# Fitting an antibody to a charged surface on a DUF124 protein

How does an antibody grip strands and loops where acidic side chains sit among polar groups, an arginine and small nonpolar patches? It must repay the cost of stripping water from each group it covers. The target here is a DUF124 domain-containing protein from Penicillium, possibly just one domain of it.

Target sequence: MPQGTGTLTSDKGRVLGQFEVEGAQYIFVGNLTGFGQSFSIPNADVTYDAADQLHKESEGFEELPMEKDQIELRLKNGVAITGGFDMPFSDSEVKKGTIVGGGGKWLKL

Starting antibody Fv: VH: QVQLQQPGAELVQPGTSVRLSCKASGYTFTLRPMHWVKQRPGQGLEWIGEIRSYNGSTNYNEKFKTKATLTVDKSSSTAYMQLSSLTSEDSAVYYCTRFNDYYRGFDYWGQGTLVTVSA VL: DIQMTQSPASLSASVGETVTITCRASGNTNKFIAWYQQKQGKSPQLLVYNANNLIDGVPSRFSGSESGTQYSLKINSLQPEDFGSYYCQHKYLSTATFGSGTKLELK

Predicted complex (target, then binder):
Amino acid sequence: MPQGTGTLTSDKGRVLGQFEVEGAQYIFVGNLTGFGQSFSIPNADVTYDAADQLHKESEGFEELPMEKDQIELRLKNGVAITGGFDMPFSDSEVKKGTIVGGGGKWLKL
Amino acid sequence: QVQLQQPGAELVQPGTSVRLSCKASGYTFTLRPMHWVKQRPGQGLEWIGEIRSYNGSTNYNEKFKTKATLTVDKSSSTAYMQLSSLTSEDSAVYYCTRFNDYYRGFDYWGQGTLVTVSA
Amino acid sequence: DIQMTQSPASLSASVGETVTITCRASGNTNKFIAWYQQKQGKSPQLLVYNANNLIDGVPSRFSGSESGTQYSLKINSLQPEDFGSYYCQHKYLSTATFGSGTKLELK
Repeated sequence: MPQGTGTLTSDKGRVLGQFEVEGAQYIFVGNLTGFGQSFSIPNADVTYDAADQLHKESEGFEELPMEKDQIELRLKNGVAITGGFDMPFSDSEVKKGTIVGGGGKWLKL
Repeated sequence: QVQLQQPGAELVQPGTSVRLSCKASGYTFTLRPMHWVKQRPGQGLEWIGEIRSYNGSTNYNEKFKTKATLTVDKSSSTAYMQLSSLTSEDSAVYYCTRFNDYYRGFDYWGQGTLVTVSA
Repeated sequence: DIQMTQSPASLSASVGETVTITCRASGNTNKFIAWYQQKQGKSPQLLVYNANNLIDGVPSRFSGSESGTQYSLKINSLQPEDFGSYYCQHKYLSTATFGSGTKLELK
């Protein structure tokens, strides 16, 4: 599976990522619903089948129960963003949240 | 609480295939990929490949692309590795192990299955 | 892929001695280096992550360090339970690469 590296943040559900993919820079911009807490993934990986999946049209998120220390954020077209949080959540924080919707899109720089 | 259960041993004949199992418990199986590692007697660790449990996507060490086939059964939280065309070079302990993205390391390991390929 | 060159292959030491095991990476690992202990007949156990952080419960006599592309595991004041094999490991994206291992034997 082709892959890239970067960062991902969520500021109260507003998602921003920056990745190096096959020598180019990509920005991911989106929103998520069902989990409103902020987080940061300082060392994120993006996994895809072909680079044209990292496109400027909006892609929805799959539903995802939250874990305390890491995430695999999944787009419906098969792209996934994975990594460990800089500050793990408490048990009570993750019991209250499941990503149930939203999505994002890519901008190649 | 996290456990990866593997059978202890398999005795197999050259030229045949074997399917090794790894049953996971104590965590949500579909949220983490499973990895497989080979260790021949008295030798080091060799990474075989990974499988993403939720969709079955795989990545293999090039050395093992034609030897190993990774699959999952989500309903039983079980990962499988099939080894084909067995030779004496395949006699080893095979571990399943879970990757942790916070540690960026393998935090839980099965006990390993000793595969013995004998004529 | 990044190659991990681990040394020494074997090391004999007495209880109470201090030993150092090294791994050299063929390229930039971004400090994503883990160390494992494997006792004879057992599965590997993660000891150190991100080059220099100890897993909870690992004794403080273990420490990891890095200099450039060289990574070290130091064990101060060896105890009887520390003998076994040690492996470094780097993972870049999906690909994991282990060092060749160091067998630490009681002298």

No binder here has been made or tested; all structures and binding effects are predictions. HC and LC mark the antibody's heavy and light chains, numbered sequentially, and unmarked residues belong to the target. Each step mutates the current lead, the best design so far, and is judged against it.

## The HC loops and the acidic patch

Q: HC Tyr102 rests on Asp69 and Pro88, and LC Phe32 on Asn43. Could arginine in place of HC Tyr102, with asparagine in place of LC Phe32, cost some grip?

A: No, the predicted grip tightens, and this becomes the current lead. HC Arg102 keeps Pro88 and hydrogen-bonds to the Phe85 backbone, while LC Asn32 makes no lasting contact. Positive charge may suit this acidic neighborhood, though either mutation could be responsible.

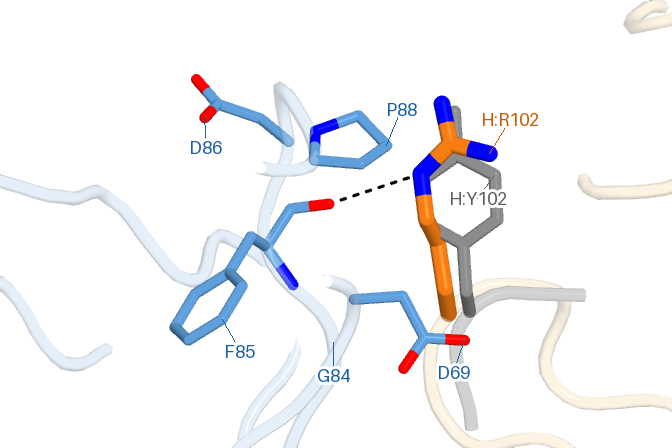
Arginine in place of HC Tyr102 near Asp69, Phe85 and Pro88, with old side chains gray, new ones orange and target residues blue. Throughout, dashed lines are the polar contacts of just the one model drawn; a bond that most other predictions lack is treated as absent in the text.

Q: HC Arg32 forms salt bridges with Glu67 and Asp69 and bonds to Gln70; HC Arg102 holds Phe85 and Pro88. Tyrosine in place of each: keep or toss?

A: Toss; predicted binding worsens sharply, and no reliable pose emerges. Removing positive charges beside acidic residues is the likely cause.

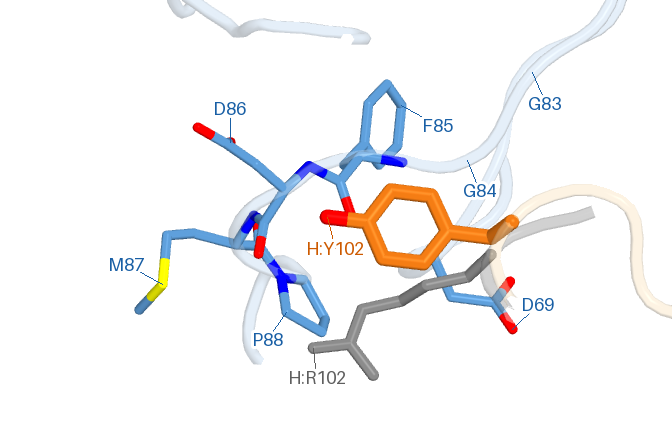
Tyrosine in place of HC Arg102, overlaid on the earlier pose near Asp69, Phe85 and Pro88.

Q: HC Leu31 touches Leu64 and Glu67, its backbone bonding to Gln70, and HC Arg104 lies against Asn43. Does phenylalanine in place of HC Leu31, with leucine in place of HC Arg104, leave binding intact?

A: No, predicted binding is badly impaired. HC Phe31 adds Pro65 and Arg74 but lacks the backbone bond, and HC Leu104 still meets Asn43. These contacts hardly explain so large a loss.

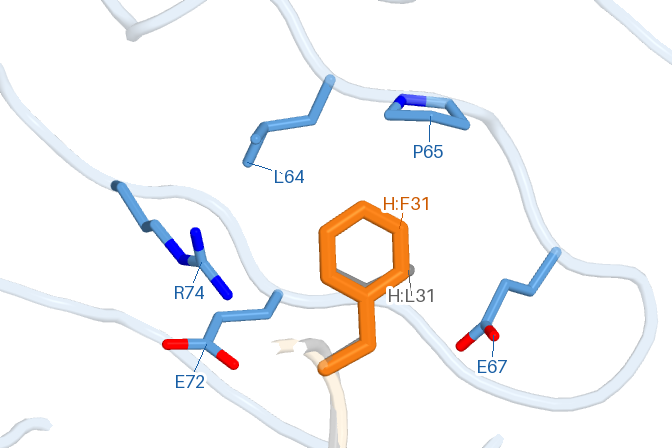
Phenylalanine in place of HC Leu31 among Leu64, Pro65, Glu67 and Arg74.

Q: HC Leu31 sits by Leu64 and Glu67, and HC Tyr54 leans on Arg74. Could methionine in place of HC Leu31, with aspartate in place of HC Tyr54, loosen the hold?

A: Yes, the modelled hold loosens greatly, with no dependable pose. Aspartate might pair with Arg74, but it probably misses the ring's broad packing and may be repelled by Glu72.

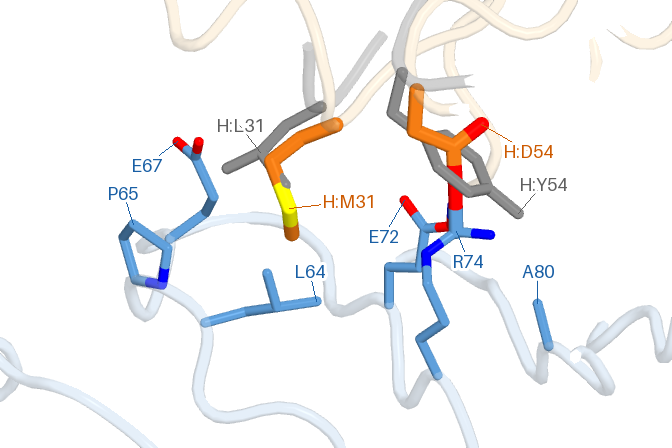
Methionine in place of HC Leu31 and aspartate in place of HC Tyr54, near Leu64, Glu67, Glu72 and Arg74.

Q: HC Arg32 pairs with Glu67 and Asp69, and HC Arg52 touches Thr47. Histidine in place of HC Arg32 and glutamine in place of HC Arg52: keep or toss?

A: Toss; expected binding is far weaker and the pose uncertain. Histidine is shorter and mostly neutral, so it probably cannot sustain the salt bridges.

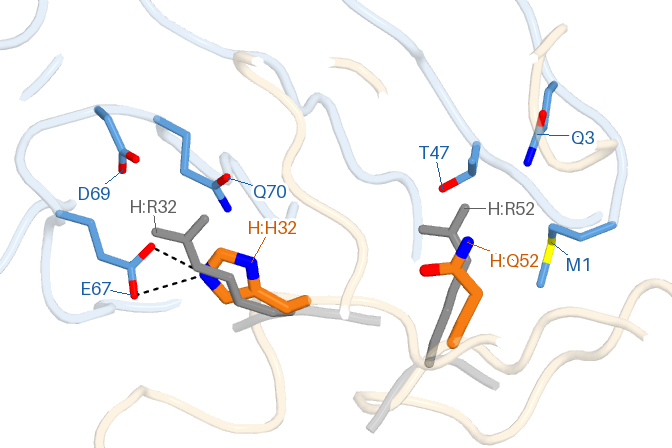
Histidine in place of HC Arg32 and glutamine in place of HC Arg52, near Thr47, Glu67 and Asp69.

Q: HC Arg102 engages Phe85 and Pro88, while LC Leu93 covers Gln3 and Thr5. Does binding survive tyrosine in place of each?

A: Not fully; predicted binding declines. LC Tyr93 adds Gly4 and a bond to the Gln3 backbone. HC Tyr102 lies on Asp69, Gly84 and Pro88 without bonding to Phe85, and HC Arg32 releases Asp69. Extra packing apparently cannot replace those polar links.

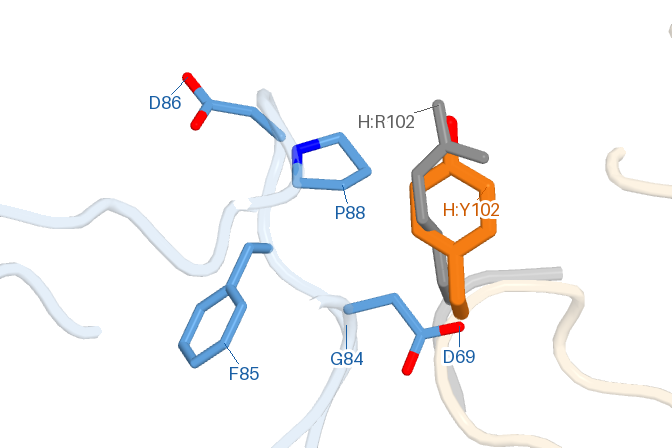
Tyrosine in place of HC Arg102 beside Asp69, Gly84, Phe85 and Pro88.

Q: The HC Thr30 backbone bonds to Arg74, and HC Arg102 to the Phe85 backbone. Could glutamine in place of HC Thr30, with glutamate in place of HC Arg102, cost some grip?

A: Yes, the computed grip loosens drastically, and no trustworthy pose remains. Glutamate near Asp69 and Asp86 plausibly brings repulsion.

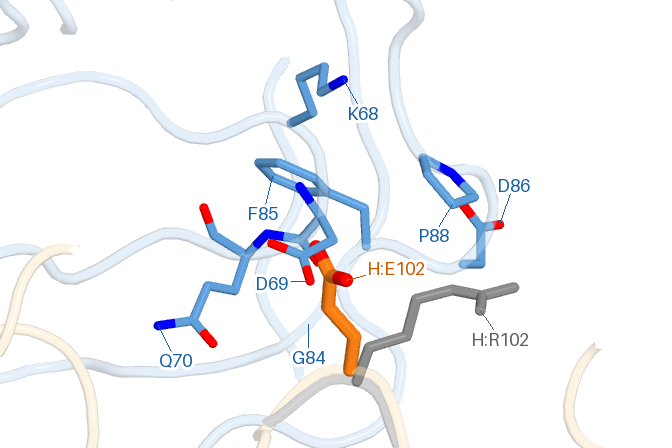
Glutamate in place of HC Arg102, overlaid on the earlier pose near Asp69, Phe85 and Asp86.

## The central strands and the LC edge

Q: HC Asp101 bonds to Gln70 and touches Gly83; LC Lys31 has no stable partner. Histidine in place of HC Asp101 and glycine in place of LC Lys31: keep or toss?

A: Keep; predicted binding improves, making this the current lead. HC His101 bonds to Gln70 through both backbone and side chain and reaches Thr82, while LC Gly31 stays clear. Trading an acid for a polar ring likely suits this acidic face, though the glycine may contribute.

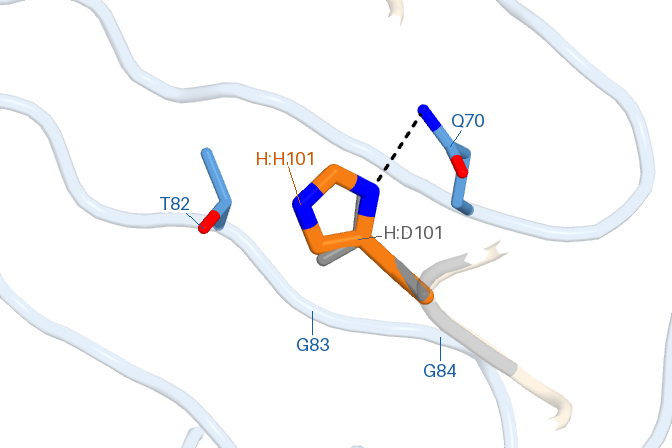
Histidine in place of HC Asp101 against Gln70, Thr82 and Gly83.

Q: LC Tyr92 grazes Thr5, and LC Leu93 covers Gln3 and Thr5. Does serine in place of LC Tyr92, with valine in place of LC Leu93, leave binding intact?

A: No, modelled binding suffers. LC Ser92 loses touch, and LC Val93 trades Thr5 for Asp45. Hydrogen bonds from LC Ser94 to Gln3 and HC His101 to Gln70 disappear. Smaller side chains may support this edge less well.

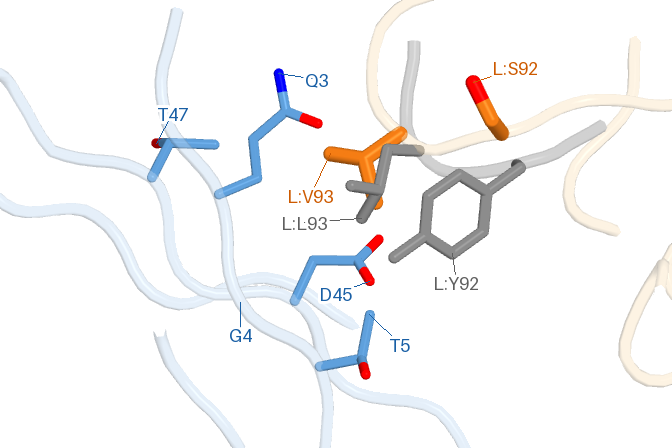
Serine in place of LC Tyr92 and valine in place of LC Leu93, near Gln3, Thr5 and Asp45.

Q: HC Tyr54 leans on Arg74, and LC Ser94 bonds to Gln3. Could serine in place of HC Tyr54, with threonine in place of LC Ser94, weaken the grip?

A: Yes, the predicted grip weakens greatly. HC Ser54 finds no partner, and LC Thr94 merely brushes Met1. The antibody shifts, breaking the HC Thr30 bond to Arg74 and bringing HC Arg52 near both Glu72 and the like-charged Arg74. The tyrosine ring may have steadied the pose.

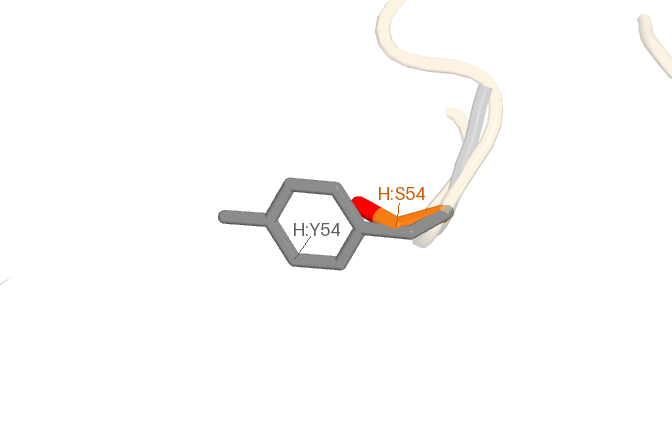
Serine in place of HC Tyr54, with the old binder overlaid on the new pose and no target residue near enough to draw.

## Around Pro65, Glu67 and Glu72

Q: HC Leu31 touches Leu64, Pro65 and Glu67; HC His101 holds Gln70. Glutamate in place of HC Leu31 and tyrosine in place of HC His101: keep or toss?

A: Toss; computed binding falls steeply. HC Tyr101 gains a bond to Glu72, but HC Glu31 gives up its packing and faces Glu67. Repulsion between these acids probably outweighs the gain.

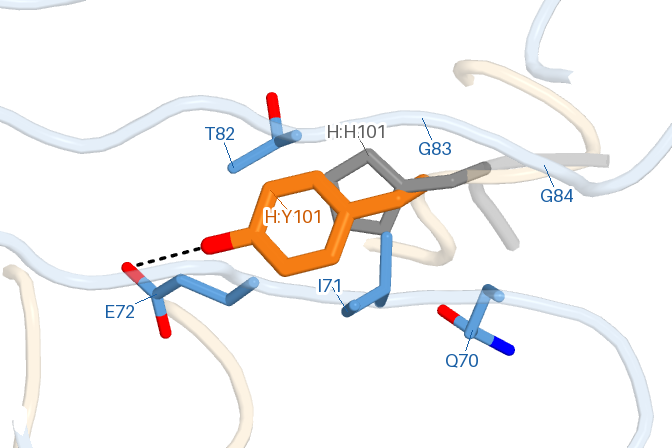
Tyrosine in place of HC His101 beside Gln70, Glu72 and Thr82.

Q: HC Leu31 rests on Leu64, Pro65 and Glu67, and HC Asn100 bonds to Asp69. Does histidine in place of HC Leu31, with serine in place of HC Asn100, preserve binding?

A: No, predicted binding is much poorer, and the pose moves. HC His31 keeps Pro65 and Glu67, while HC Ser100 only skims Gln70. Losing the Asp69 bond may matter, as may the ring's rigidity.

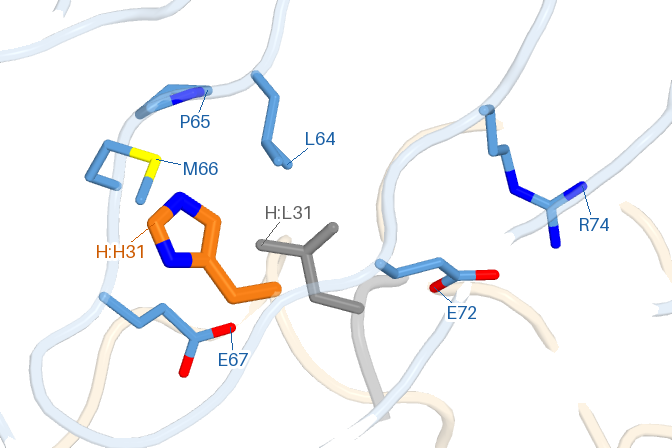
Histidine in place of HC Leu31 near Leu64, Pro65 and Glu67.

Q: HC Tyr54 meets Arg74, and HC Asn100 meets Asp69. Could threonine in place of HC Tyr54, with tyrosine in place of HC Asn100, cost some grip?

A: Yes, the expected grip loosens severely, without a credible pose. Again, a short side chain may be unable to cover Arg74, and the new tyrosine could crowd Asp69.

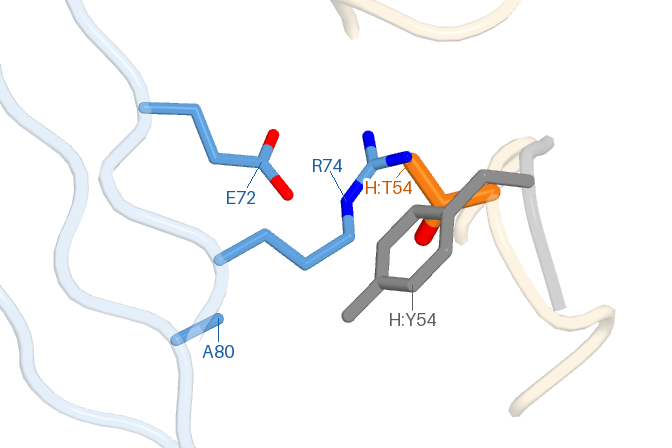
Threonine in place of HC Tyr54, overlaid on the earlier pose near Glu72 and Arg74.

Q: HC Leu31 lies along Leu64, Pro65 and Glu67; HC Pro33 has no regular contact. Methionine in place of HC Leu31 and tryptophan in place of HC Pro33: keep or toss?

A: Keep; modelled binding improves, and this becomes the current lead. HC Trp33 packs against Glu72 and Thr82 and bonds to Glu72, plausibly filling unused space. HC Met31 retains Pro65 and Glu67, though HC Arg32 lets go of Asp69 and Gln70. Methionine's acceptability here casts suspicion on HC Asp54 in the earlier pairing.

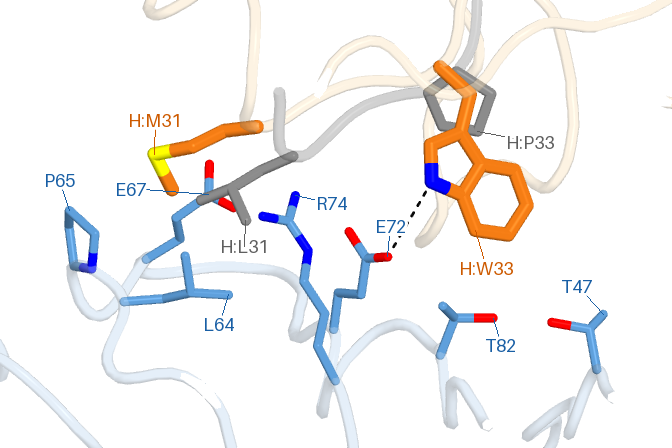
Methionine in place of HC Leu31 and tryptophan in place of HC Pro33, near Pro65, Glu67, Glu72 and Thr82.

## The flank at Asn43, Asp45 and Thr47

Q: HC Arg104 touches Asn43 and now forms a salt bridge with Asp45; LC Asn30 grazes Thr5 and Asn43. Does serine in place of HC Arg104, with glycine in place of LC Asn30, leave binding intact?

A: No, predicted binding drops. Neither newcomer stays in contact, and HC Trp33 loses its packing, although HC Arg32 regains Asp69. The missing salt bridge is a likely contributor.

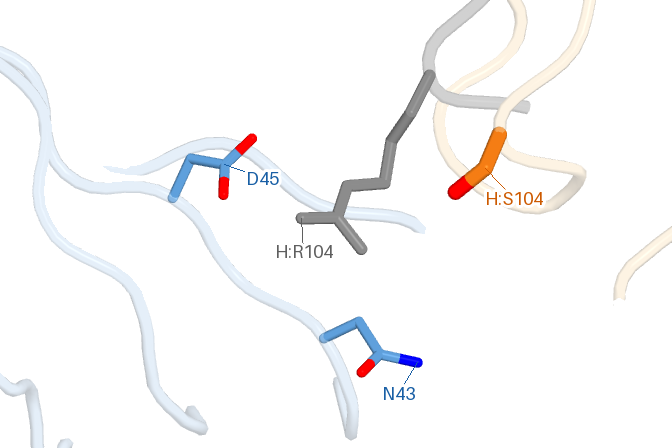
Serine in place of HC Arg104 near Asn43 and Asp45.

Q: HC Arg52 touches Met1 and bonds to Thr47, while HC Arg104 pairs with Asp45. Could tyrosine in place of HC Arg52, with threonine in place of HC Arg104, loosen the hold?

A: Yes, the computed hold is far looser, and the pose cannot be trusted. The arginines' reach and charge are probably missed, though their shares cannot be separated.

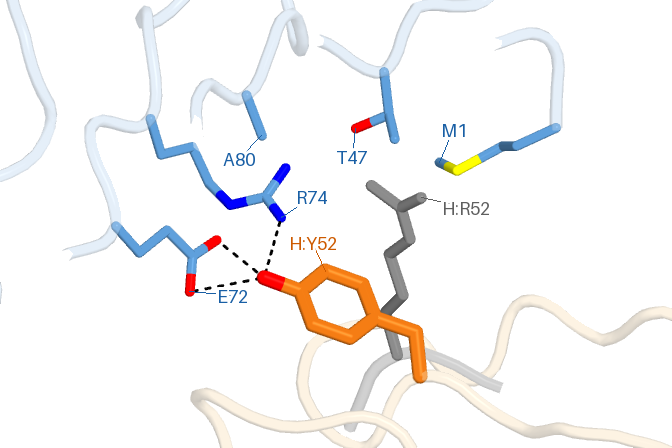
Tyrosine in place of HC Arg52 near Met1, Thr47 and Glu72.

## The whole interface

The best design carries HC Met31, HC Trp33, HC His101, HC Arg102, LC Gly31 and LC Asn32. It is predicted to bind far better than the start, with a confidently modelled interface.

Final antibody Fv: VH: QVQLQQPGAELVQPGTSVRLSCKASGYTFTMRWMHWVKQRPGQGLEWIGEIRSYNGSTNYNEKFKTKATLTVDKSSSTAYMQLSSLTSEDSAVYYCTRFNHRYRGFDYWGQGTLVTVSA VL: DIQMTQSPASLSASVGETVTITCRASGNTNGNIAWYQQKQGKSPQLLVYNANNLIDGVPSRFSGSESGTQYSLKINSLQPEDFGSYYCQHKYLSTATFGSGTKLELK

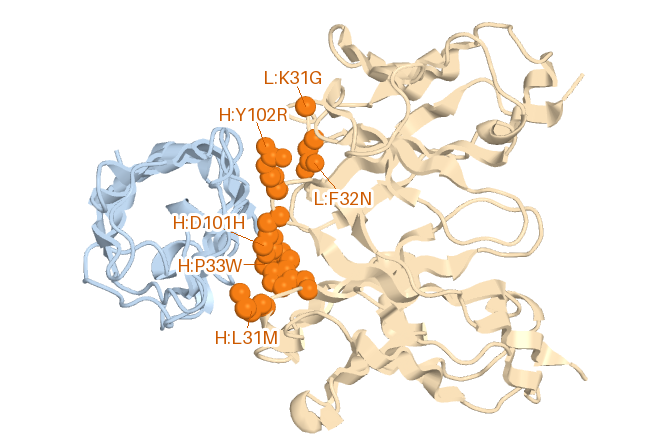
The final complex, with the target pale blue, the binder pale orange and side chains that differ from the start as orange spheres.

Because mutations came in pairs, individual preferences are inferences. The predictions favor arginines at HC 32 for Glu67, HC 104 for Asp45, HC 102 for Asp69 and the Phe85 backbone, and HC 52 for Met1 and Thr47. They favor rings on the strands: HC Trp33 at Glu72 and Thr82, HC His101 at Gln70, and HC Tyr54 at Arg74.

HC 31 appears to need a flexible nonpolar side chain beside Pro65. HC Thr30 and HC Asn100 are worth retaining, as are LC Leu93 and LC Ser94 at Gln3. The predictions argue against adding acids near the target's own, removing these arginines, putting rings at HC 31, or shrinking HC Tyr54.